# A nanobody against a bacterial GNAT family N-acetyltransferase

The starting design is a nanobody (VHH) whose three binding loops, CDR1 to CDR3, rest on a largely nonpolar patch of a bacterial GNAT family N-acetyltransferase. All structures and outcomes here are computed predictions, untested by experiment.

Target sequence: MTATPRPVPLPPALPVQTHSVRPARRRDAAAIAELSRPFVHMGELRERPVSLYAAHAADFLVAQAPGCPVDGAVGLRVHPAGPGERSGPVGVLYNFCVAGHRQGCGVGTGLLRAALATARARSLDALFTATTGGGDLFLRYGFAPTDTRPAPPSWVESLDPRRNARILAKIL

Starting nanobody: QVQLVESGGGLVRTGGSLRLSCAASGSISGPTLTKWYRQAPGLQREWIATILNDRYTDYASSVEGRFTGSRENEETVYLYLNNLEPEDTAVYYCEVAVFSILKKYWGQGTQVTVSS

Structure prediction before any mutation:
């Protein structure tokens, strides 16, 4: 499940605040949960306890400018190739959100670029995500609508059918 | 096994038009995404178009307004090249992503040559 930030053009090469995307640490769990709370209330993200963010902190990338709070987050869950599977390992992007006052500033673009770089460094064959919105940022980065058949079965089983989310995939 | 064949290239004068075809042979089940690239001699391969369907197409700024993609079916996509200029001279390639098997395929390319 992903709350998709509005797409933005790349910022100009000017002396503006640089969005610093980094791997999350366990101690970032509370910050990620706090960032996510408005999107959970709006039904765009699944509710998760802080302990779950802490347990899965290694999945996350966070956007944090120096001296600032965490302004964006995205989880990347790796699903290894199963025995007898025709495809290699794939990733699922989840909990993609950007603080409302930071939307339109390139934070979402920076997070997605970092997630793609991470996926390629891990030799993943594809990325999947589920979105209830238009997903325009994902489409700009080569994701396309697809059905559930190529996606990891355990992830598909975890989706809430009442949310009517659309599955997007990118083949890497 | 999927094989892709680009066709429709050739020699054309400045201002002319061509229709390129990207056709897959073999069994394809489910959605595909087609991208077009071109490569002029001595240059890096350049993305020029992405075609999912009539509502989801995207073009590089260098060709927008002159090139139009359309999908006939999951196996066949066309790229219409209009108002061609000598700078459009290149080998044109298609890449097809087949989501049911999570594979991408490339064709051998088709030459487009635009004379002054």
């Amino acid at each position: 499940m992903t709350a998709t930030p509005r797409p933005v053009p790349l910022p100009p090469a000017l002396p503006v605040q640089t969005h610093s995307v980094r791997p999350a640490r366990r101690r970032d769990a509370a910050a990620i949960a706090e960032l996510s709370r408005p999107f959970v209330h709006m039904g765009e993200l699944r509710e998760r306890p802080v302990s779950l963010y802490a347990a899965h902190a290694a999945d996350f990338l966070v956007a944090q400018a120096p001296g600032c709070p965490v302004d964006g987050a995205v989880g990347l869950r790796v699903h290894p190739a199963g025995p007898g599977e025709r495809s290699g390992p794939v990733g699922v992007l989840y909990n993609f959100c950007v603080a409302g006052h930071r939307q339109g500033c390139g934070v979402g673009t920076g997070l997605l670029r970092a997630a793609l770089a991470t996926a390629r460094a891990r030799s993943l064959d594809a990325l999947f995500t589920a979105t209830t919105g238009g997903g325009d940022l994902f489409l700009r980065y080569g994701f396309a609508p697809t059905d559930t058949r190529p996606a990891p079965p355990s992830w598909v089983e975890s989706l809430d059918p009442r949310r009517n989310a659309r599955i997007l995939a990118k083949i890497l | 096994q999927v094989q892709l064949v680009e066709s429709g290239g050739g020699l054309v004068r400045t201002g002319g038009s061509l229709r390129l075809s990207c056709a897959a042979s073999g069994s394809i089940s489910g959605p595909t995404l087609t991208k077009w690239y071109r490569q002029a001699p001595g240059l890096q391969r350049e993305w020029i178009a992405t075609i999912l369907n009539d509502r989801y197409t995207d073009y590089a700024s260098s060709v927008e307004g002159r090139f139009t993609g359309s999908r006939e079916n999951e196996e066949t996509v066309y790229l219409y090249l209009n108002n061609l200029e000598p700078e459009d001279t290149a080998v044109y390639y298609c890449e097809v992503a087949v989501f049911s098997i999570l594979k991408k395929y490339w064709g051998q390319g088709t030459q487009v040559t635009v004379s002054s």

Numbering is sequential along each chain and follows no antibody scheme. In CDR3, Phe99 lies across target Ala144, Thr146, Ala169 and Ile171, spanning a loop and a strand. Leu102 meets target Ala126, Phe128 and Pro150, and Lys104 leans on target Ile171. In CDR2, Leu52 covers target Ala144 and Pro145, while Tyr56 reaches Leu139 on a target helix. In CDR1, Pro31 rests against target Thr146, and Lys35 sits near another positive charge, target Lys170.

## 1. Tyr56→Glu + Leu102→Val

This variant is inferior to the starting design by the score. Glutamate puts a charge where a ring lay against target Leu139, and valine shortens the side chain reaching target Ala126, Phe128 and Pro150. Either could cost nonpolar contact, but no reliable pose emerges to show this.

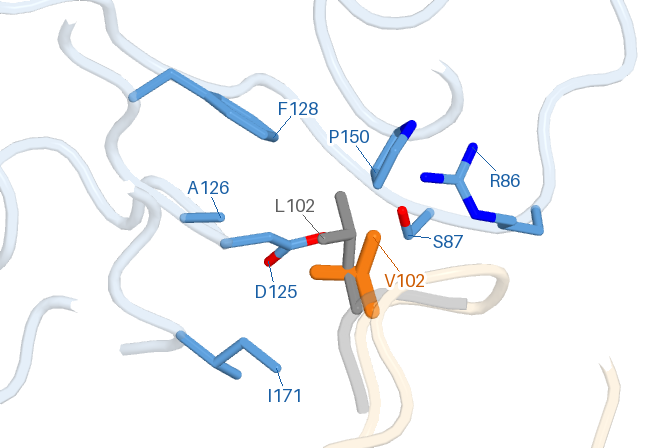
Leu102→Val near target Ala126, Phe128 and Pro150, with the old side chain gray, the new one orange and target residues blue. These views use one predicted model apiece and draw its polar contacts as dashes; only those that persist from model to model count as bonds in the text.

## 2. Pro31→Lys + Tyr56→Arg + Leu102→Phe

By the score, the result is inferior to the start. Long, positive side chains replace rings that rested on target Thr146 and Leu139, and a bulkier group replaces the CDR3 leucine. Charge or crowding may be responsible, though the binder's placement is too uncertain to tell.

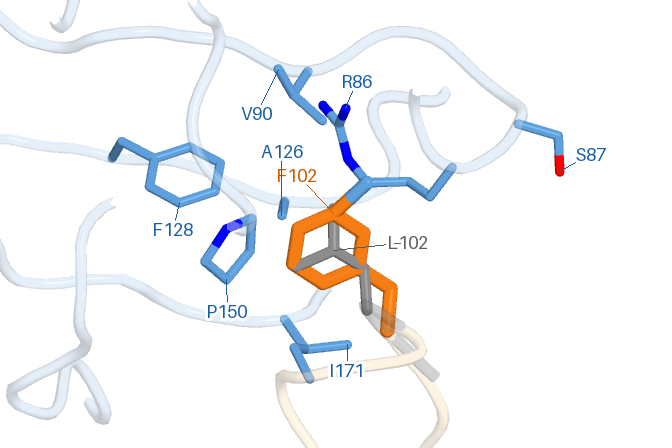
Leu102→Phe with target Val90, Ala126, Phe128, Pro150 and Ile171.

## 3. Ser29→Asp + Pro31→Val

This CDR1 pair is superior by the score, and the variant becomes the current lead. Ser29 only grazed Arg149 in a target loop, whereas the negatively charged Asp29 forms a salt bridge with it. Val31 gives up proline's contact with target Thr146 and just brushes target Pro145. The binder shifts, bringing Leu102 against target Ile171 as well. The salt bridge is a plausible source of the gain, although neither substitution is tested alone.

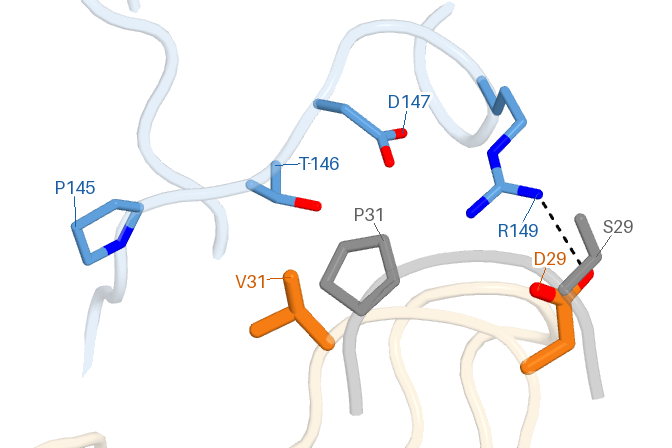
Ser29→Asp + Pro31→Val beside target Pro145, Thr146, Asp147 and Arg149.

## 4. Tyr59→Met + Leu102→Val + Lys104→Phe

Against the current lead, this combination is far inferior by the score. Tyr59 in CDR2 only skimmed target Val8, but Leu102 and Lys104 both lay against target Ile171. Disturbed CDR3 packing is a reasonable guess, with no dependable pose to confirm it.

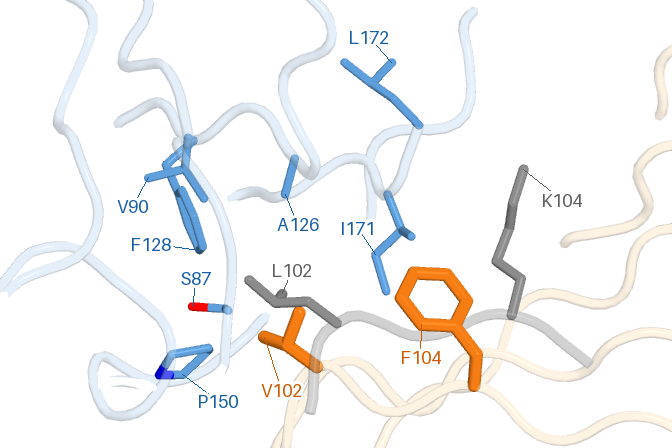
Leu102→Val + Lys104→Phe near target Ala126, Phe128, Pro150 and Ile171.

## 5. Tyr56→Phe + Ile101→Thr

The variant proves far inferior by the score. In the current lead, Tyr56 contacts target Leu139 and hydrogen-bonds to target Arg166, while Ile101 in CDR3 lightly touches target Arg86. Phenylalanine lacks tyrosine's hydroxyl, and threonine is smaller and more polar than isoleucine. The new complex is too uncertain to show why such modest changes cost so much.

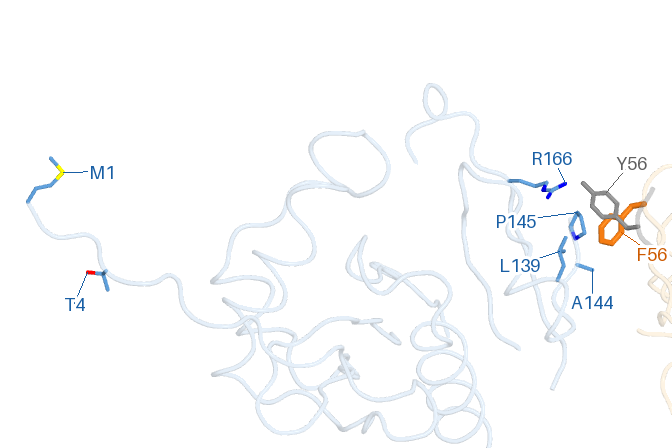
Tyr56→Phe with target Leu139, Ala144, Pro145 and Arg166.

## 6. Val31→Ile + Tyr56→Ile

Two isoleucines give a design that is inferior by the score. Val31 had little contact with target Pro145 to lose, whereas Ile56 offers neither a flat ring for target Leu139 nor a polar group for target Arg166. That loss may matter, but the new contacts cannot be assigned.

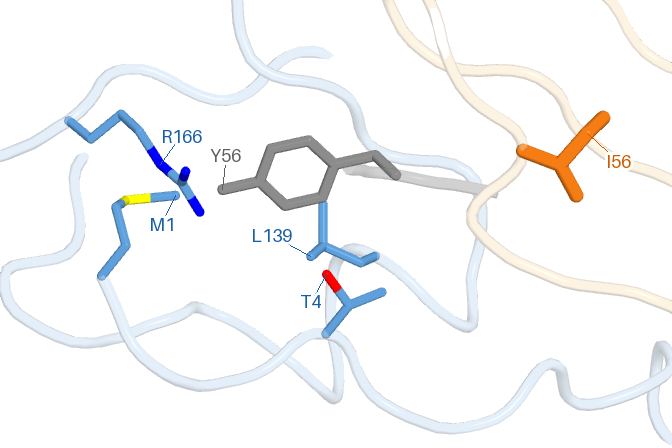
Tyr56→Ile, with the variant laid onto the earlier design's pose, near target Leu139 and Arg166.

## 7. Leu52→Phe + Arg55→His + Tyr59→Leu

By the score, this CDR2 variant is far inferior. Arg55 and Tyr59 made only glancing contact with target Thr4 and Val8, while Leu52 sat against target Ala144 and Pro145. A rigid ring may fit that loop poorly, although no trustworthy pose is available to check.

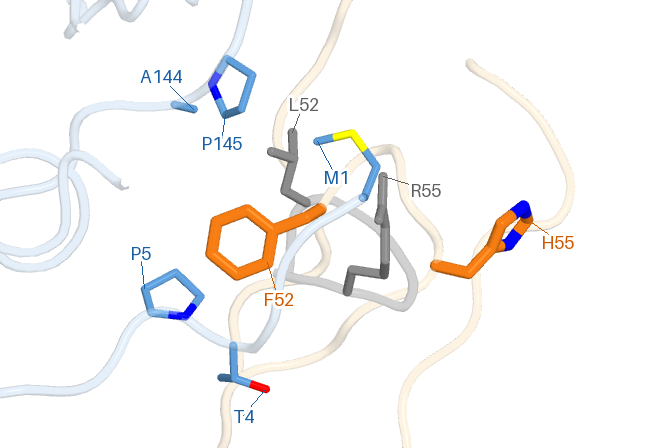
Leu52→Phe + Arg55→His near target Thr4, Ala144 and Pro145.

## 8. Tyr56→Phe + Asp58→Glu

The score is about level with that of the current lead, which is retained. In a shifted pose, Phe56 still rests on target Leu139 but makes no hydrogen bond to target Arg166, suggesting that this bond is dispensable. Glu58, also in CDR2, loses aspartate's faint contacts with target Arg6, Pro7 and Val8.

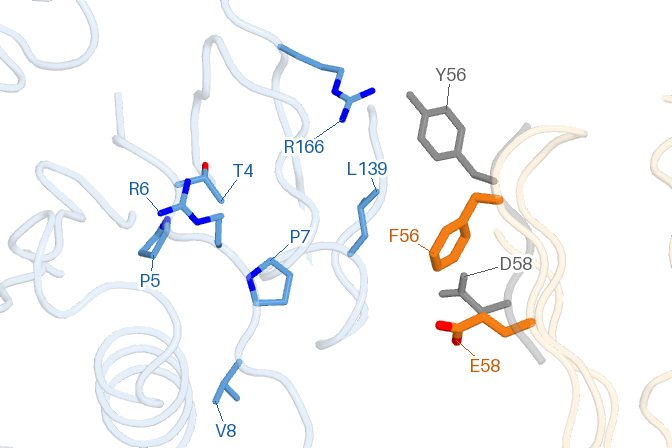
Tyr56→Phe + Asp58→Glu with target Arg6, Pro7, Val8, Leu139 and Arg166.

## 9. Leu52→Met + Arg55→Lys

These substitutions leave the score essentially unchanged and are not kept. As the binder shifts, Met52 holds on to target Pro145, but both it and Phe99 lose their packing against target Ala144. Lys55 drops arginine's slight contact with target Thr4. A flexible, nonpolar side chain appears acceptable at position 52.

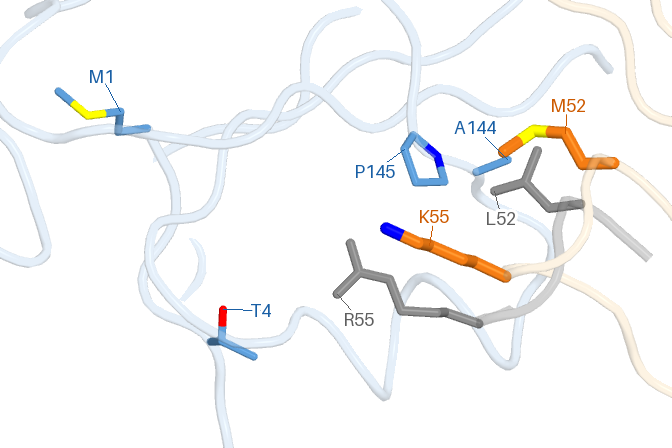
Leu52→Met + Arg55→Lys near target Thr4, Ala144 and Pro145.

## 10. Leu52→Phe + Thr57→Pro + Ile101→Thr

This design is far inferior by the score and cannot be placed with confidence. Thr57 and Ile101 scarcely reached target Thr4 and Arg86, respectively. As in variant 7, phenylalanine may crowd target Ala144 and Pro145, but proline could equally distort the CDR2 backbone.

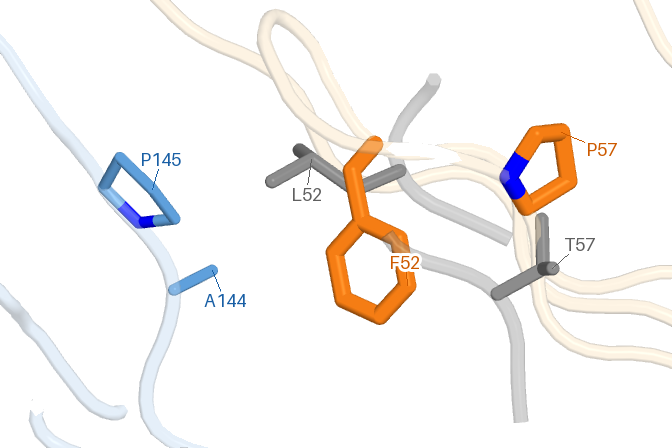
Leu52→Phe + Thr57→Pro with target Ala144 and Pro145.

## 11. Tyr56→Phe + Asp58→Glu + Ile101→Thr

Together these are superior by the score, and all three pass into the current lead. The binder repositions: Phe56 leaves tyrosine's partners, target Leu139 and Arg166, for target Tyr141 and Gly142, where glycine's lack of a side chain can let a ring approach closely. Neither Glu58 nor Thr101 makes lasting contact.

Elsewhere, Arg55 gains a salt bridge to Asp136 on the target helix, Leu33 meets target Ile171, and Leu52 trades target Ala144 for Gly142. In exchange, Leu102 leaves target Phe128 and Lys104 leaves target Ile171.

Adding Glu58 to variant 5, or Thr101 to variant 8, yields this same improved design. Each therefore helps in this combination, perhaps by favoring the new pose, though their own contacts do not explain how.

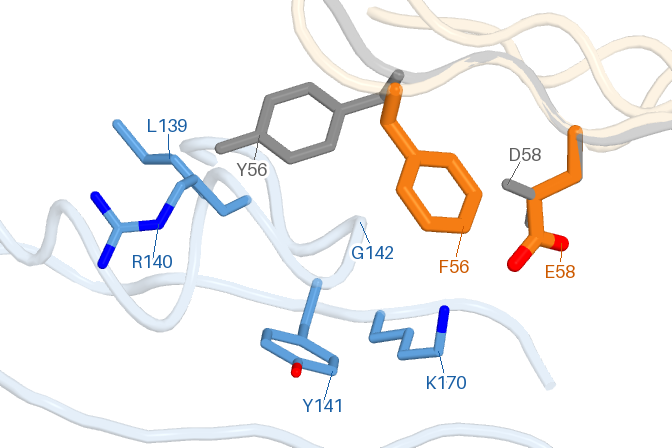
Tyr56→Phe + Asp58→Glu, with the old binder laid onto the new pose, near target Leu139, Tyr141 and Gly142.

## 12. Val31→Pro + Asp54→Glu + Thr57→Lys

Compared with the new lead, the variant is far inferior by the score. Val31 only brushed target Ala144 and Pro145, and the two CDR2 residues had no persistent partners, so lost contacts explain little. Restoring proline might constrain CDR1 unfavorably, but the pose is unresolved.

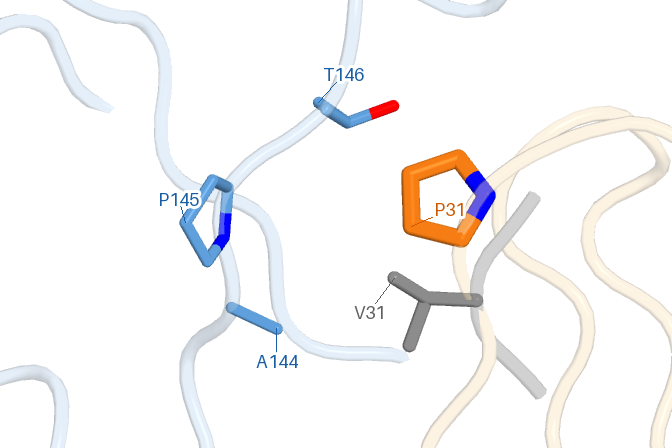
Val31→Pro beside target Ala144, Pro145 and Thr146.

## 13. Val31→Leu + Phe56→Trp + Ser100→Arg

The outcome is inferior by the score. Leu31 grazes target Ala144. Trp56 keeps the packing on target Tyr141 and Gly142 and hydrogen-bonds to the backbone of target Arg140, while Lys35 gains a bond to the backbone of target Leu172. In CDR3, Ser100 lightly touched target Arg149 and Pro150; Arg100 pairs with target Asp147 but brings its positive charge close to that same Arg149. Arg55 loses its bridge to target Asp136, along with its proximity to the like-charged target Arg140. The lost bridge and new repulsion may outweigh the added bonds.

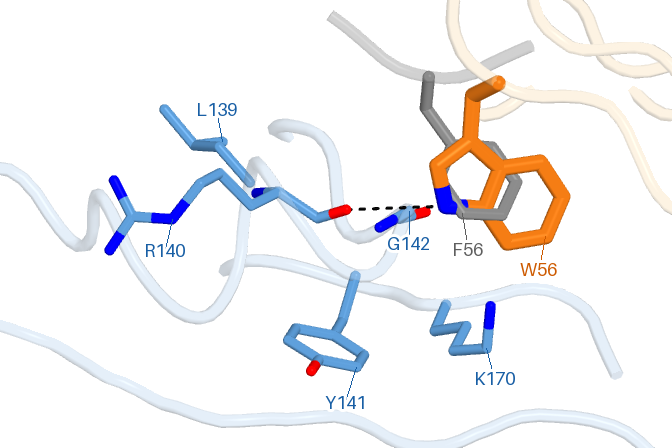
Phe56→Trp with target Arg140, Tyr141 and Gly142.

## 14. Asp29→Ser + Asp54→Glu + Phe56→Tyr

This set is far inferior to the current lead by the score. Serine cannot form the salt bridge to target Arg149, and tyrosine adds a hydroxyl to the ring that lay on target Tyr141 and Gly142. Either reversal could hurt, but no convincing pose results. Although Asp54 had no stable partner, its replacement, shared with variant 12, may also contribute.

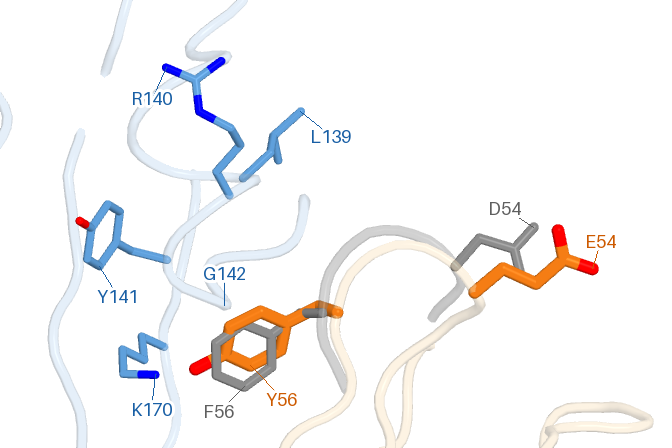
Asp54→Glu + Phe56→Tyr, with the variant laid onto the earlier design's pose, near target Tyr141, Gly142 and Lys170.

## 15. Thr57→Lys + Val98→Leu

The variant is superior by the score, and both substitutions are kept. Position 57 has no consistent target contact before or after, and Leu98 in CDR3 only skims target Ile171, as valine did. The contacts do not explain the gain.

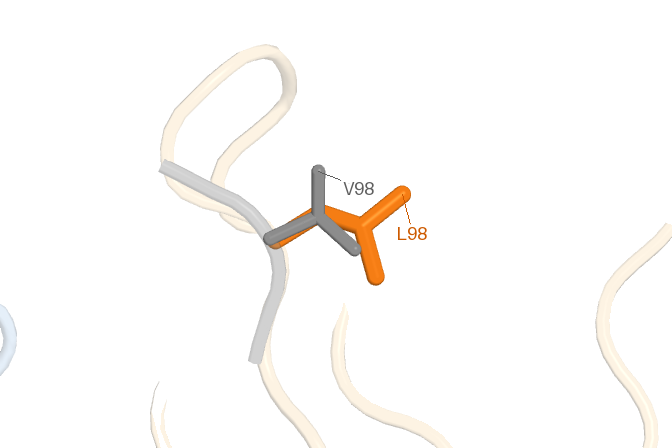
Val98→Leu, with no target residue close enough to be drawn.

## The final design and what the target favors

Variant 15 is the best overall, far superior to the start by the score and with a confidently predicted interface. It carries Ser29→Asp + Pro31→Val + Tyr56→Phe + Thr57→Lys + Asp58→Glu + Val98→Leu + Ile101→Thr.

Final nanobody: QVQLVESGGGLVRTGGSLRLSCAASGSIDGVTLTKWYRQAPGLQREWIATILNDRFKEYASSVEGRFTGSRENEETVYLYLNNLEPEDTAVYYCEVALFSTLKKYWGQGTQVTVSS

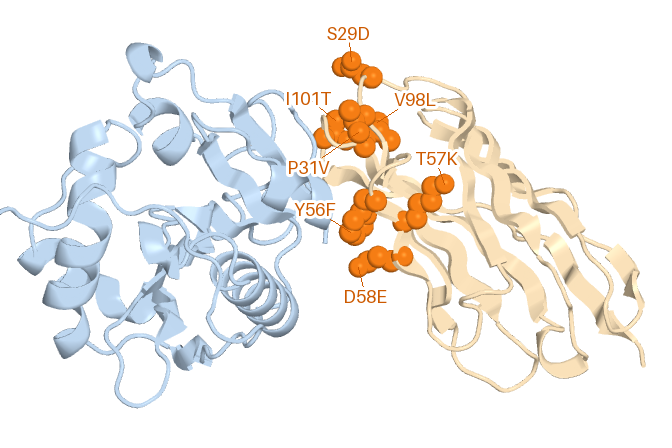
The whole final complex, with the target pale blue, the binder pale orange and side chains that differ from the start as orange spheres.

The predictions favor a nonpolar center around Ile171 on the target strand, formed by binder Leu33, Ala97, Phe99 and Leu102. The aromatic Phe99 also covers target Ala144, Thr146 and Ala169, while Leu102 reaches target Ala126 and Pro150. Nearby, an aliphatic Leu52 suits target Gly142, and an unsubstituted Phe56 ring suits target Tyr141 and Gly142. Polar contacts complete the interface: acidic Asp29 with target Arg149, basic Arg55 with target Asp136 despite the nearby target Arg140, and Lys35 with the backbone of target Leu172.

The predictions disfavor variants that replace Leu102, remove the charge of Asp29, or introduce Phe52, Glu54, Arg100 or a nonaromatic residue at binder position 56. These cautions are tentative, because each change comes with others. Since Phe56, Lys57 and Thr101 all appear in both far inferior variants and the final design, substitutions against this target are best judged in combination and in the pose they produce.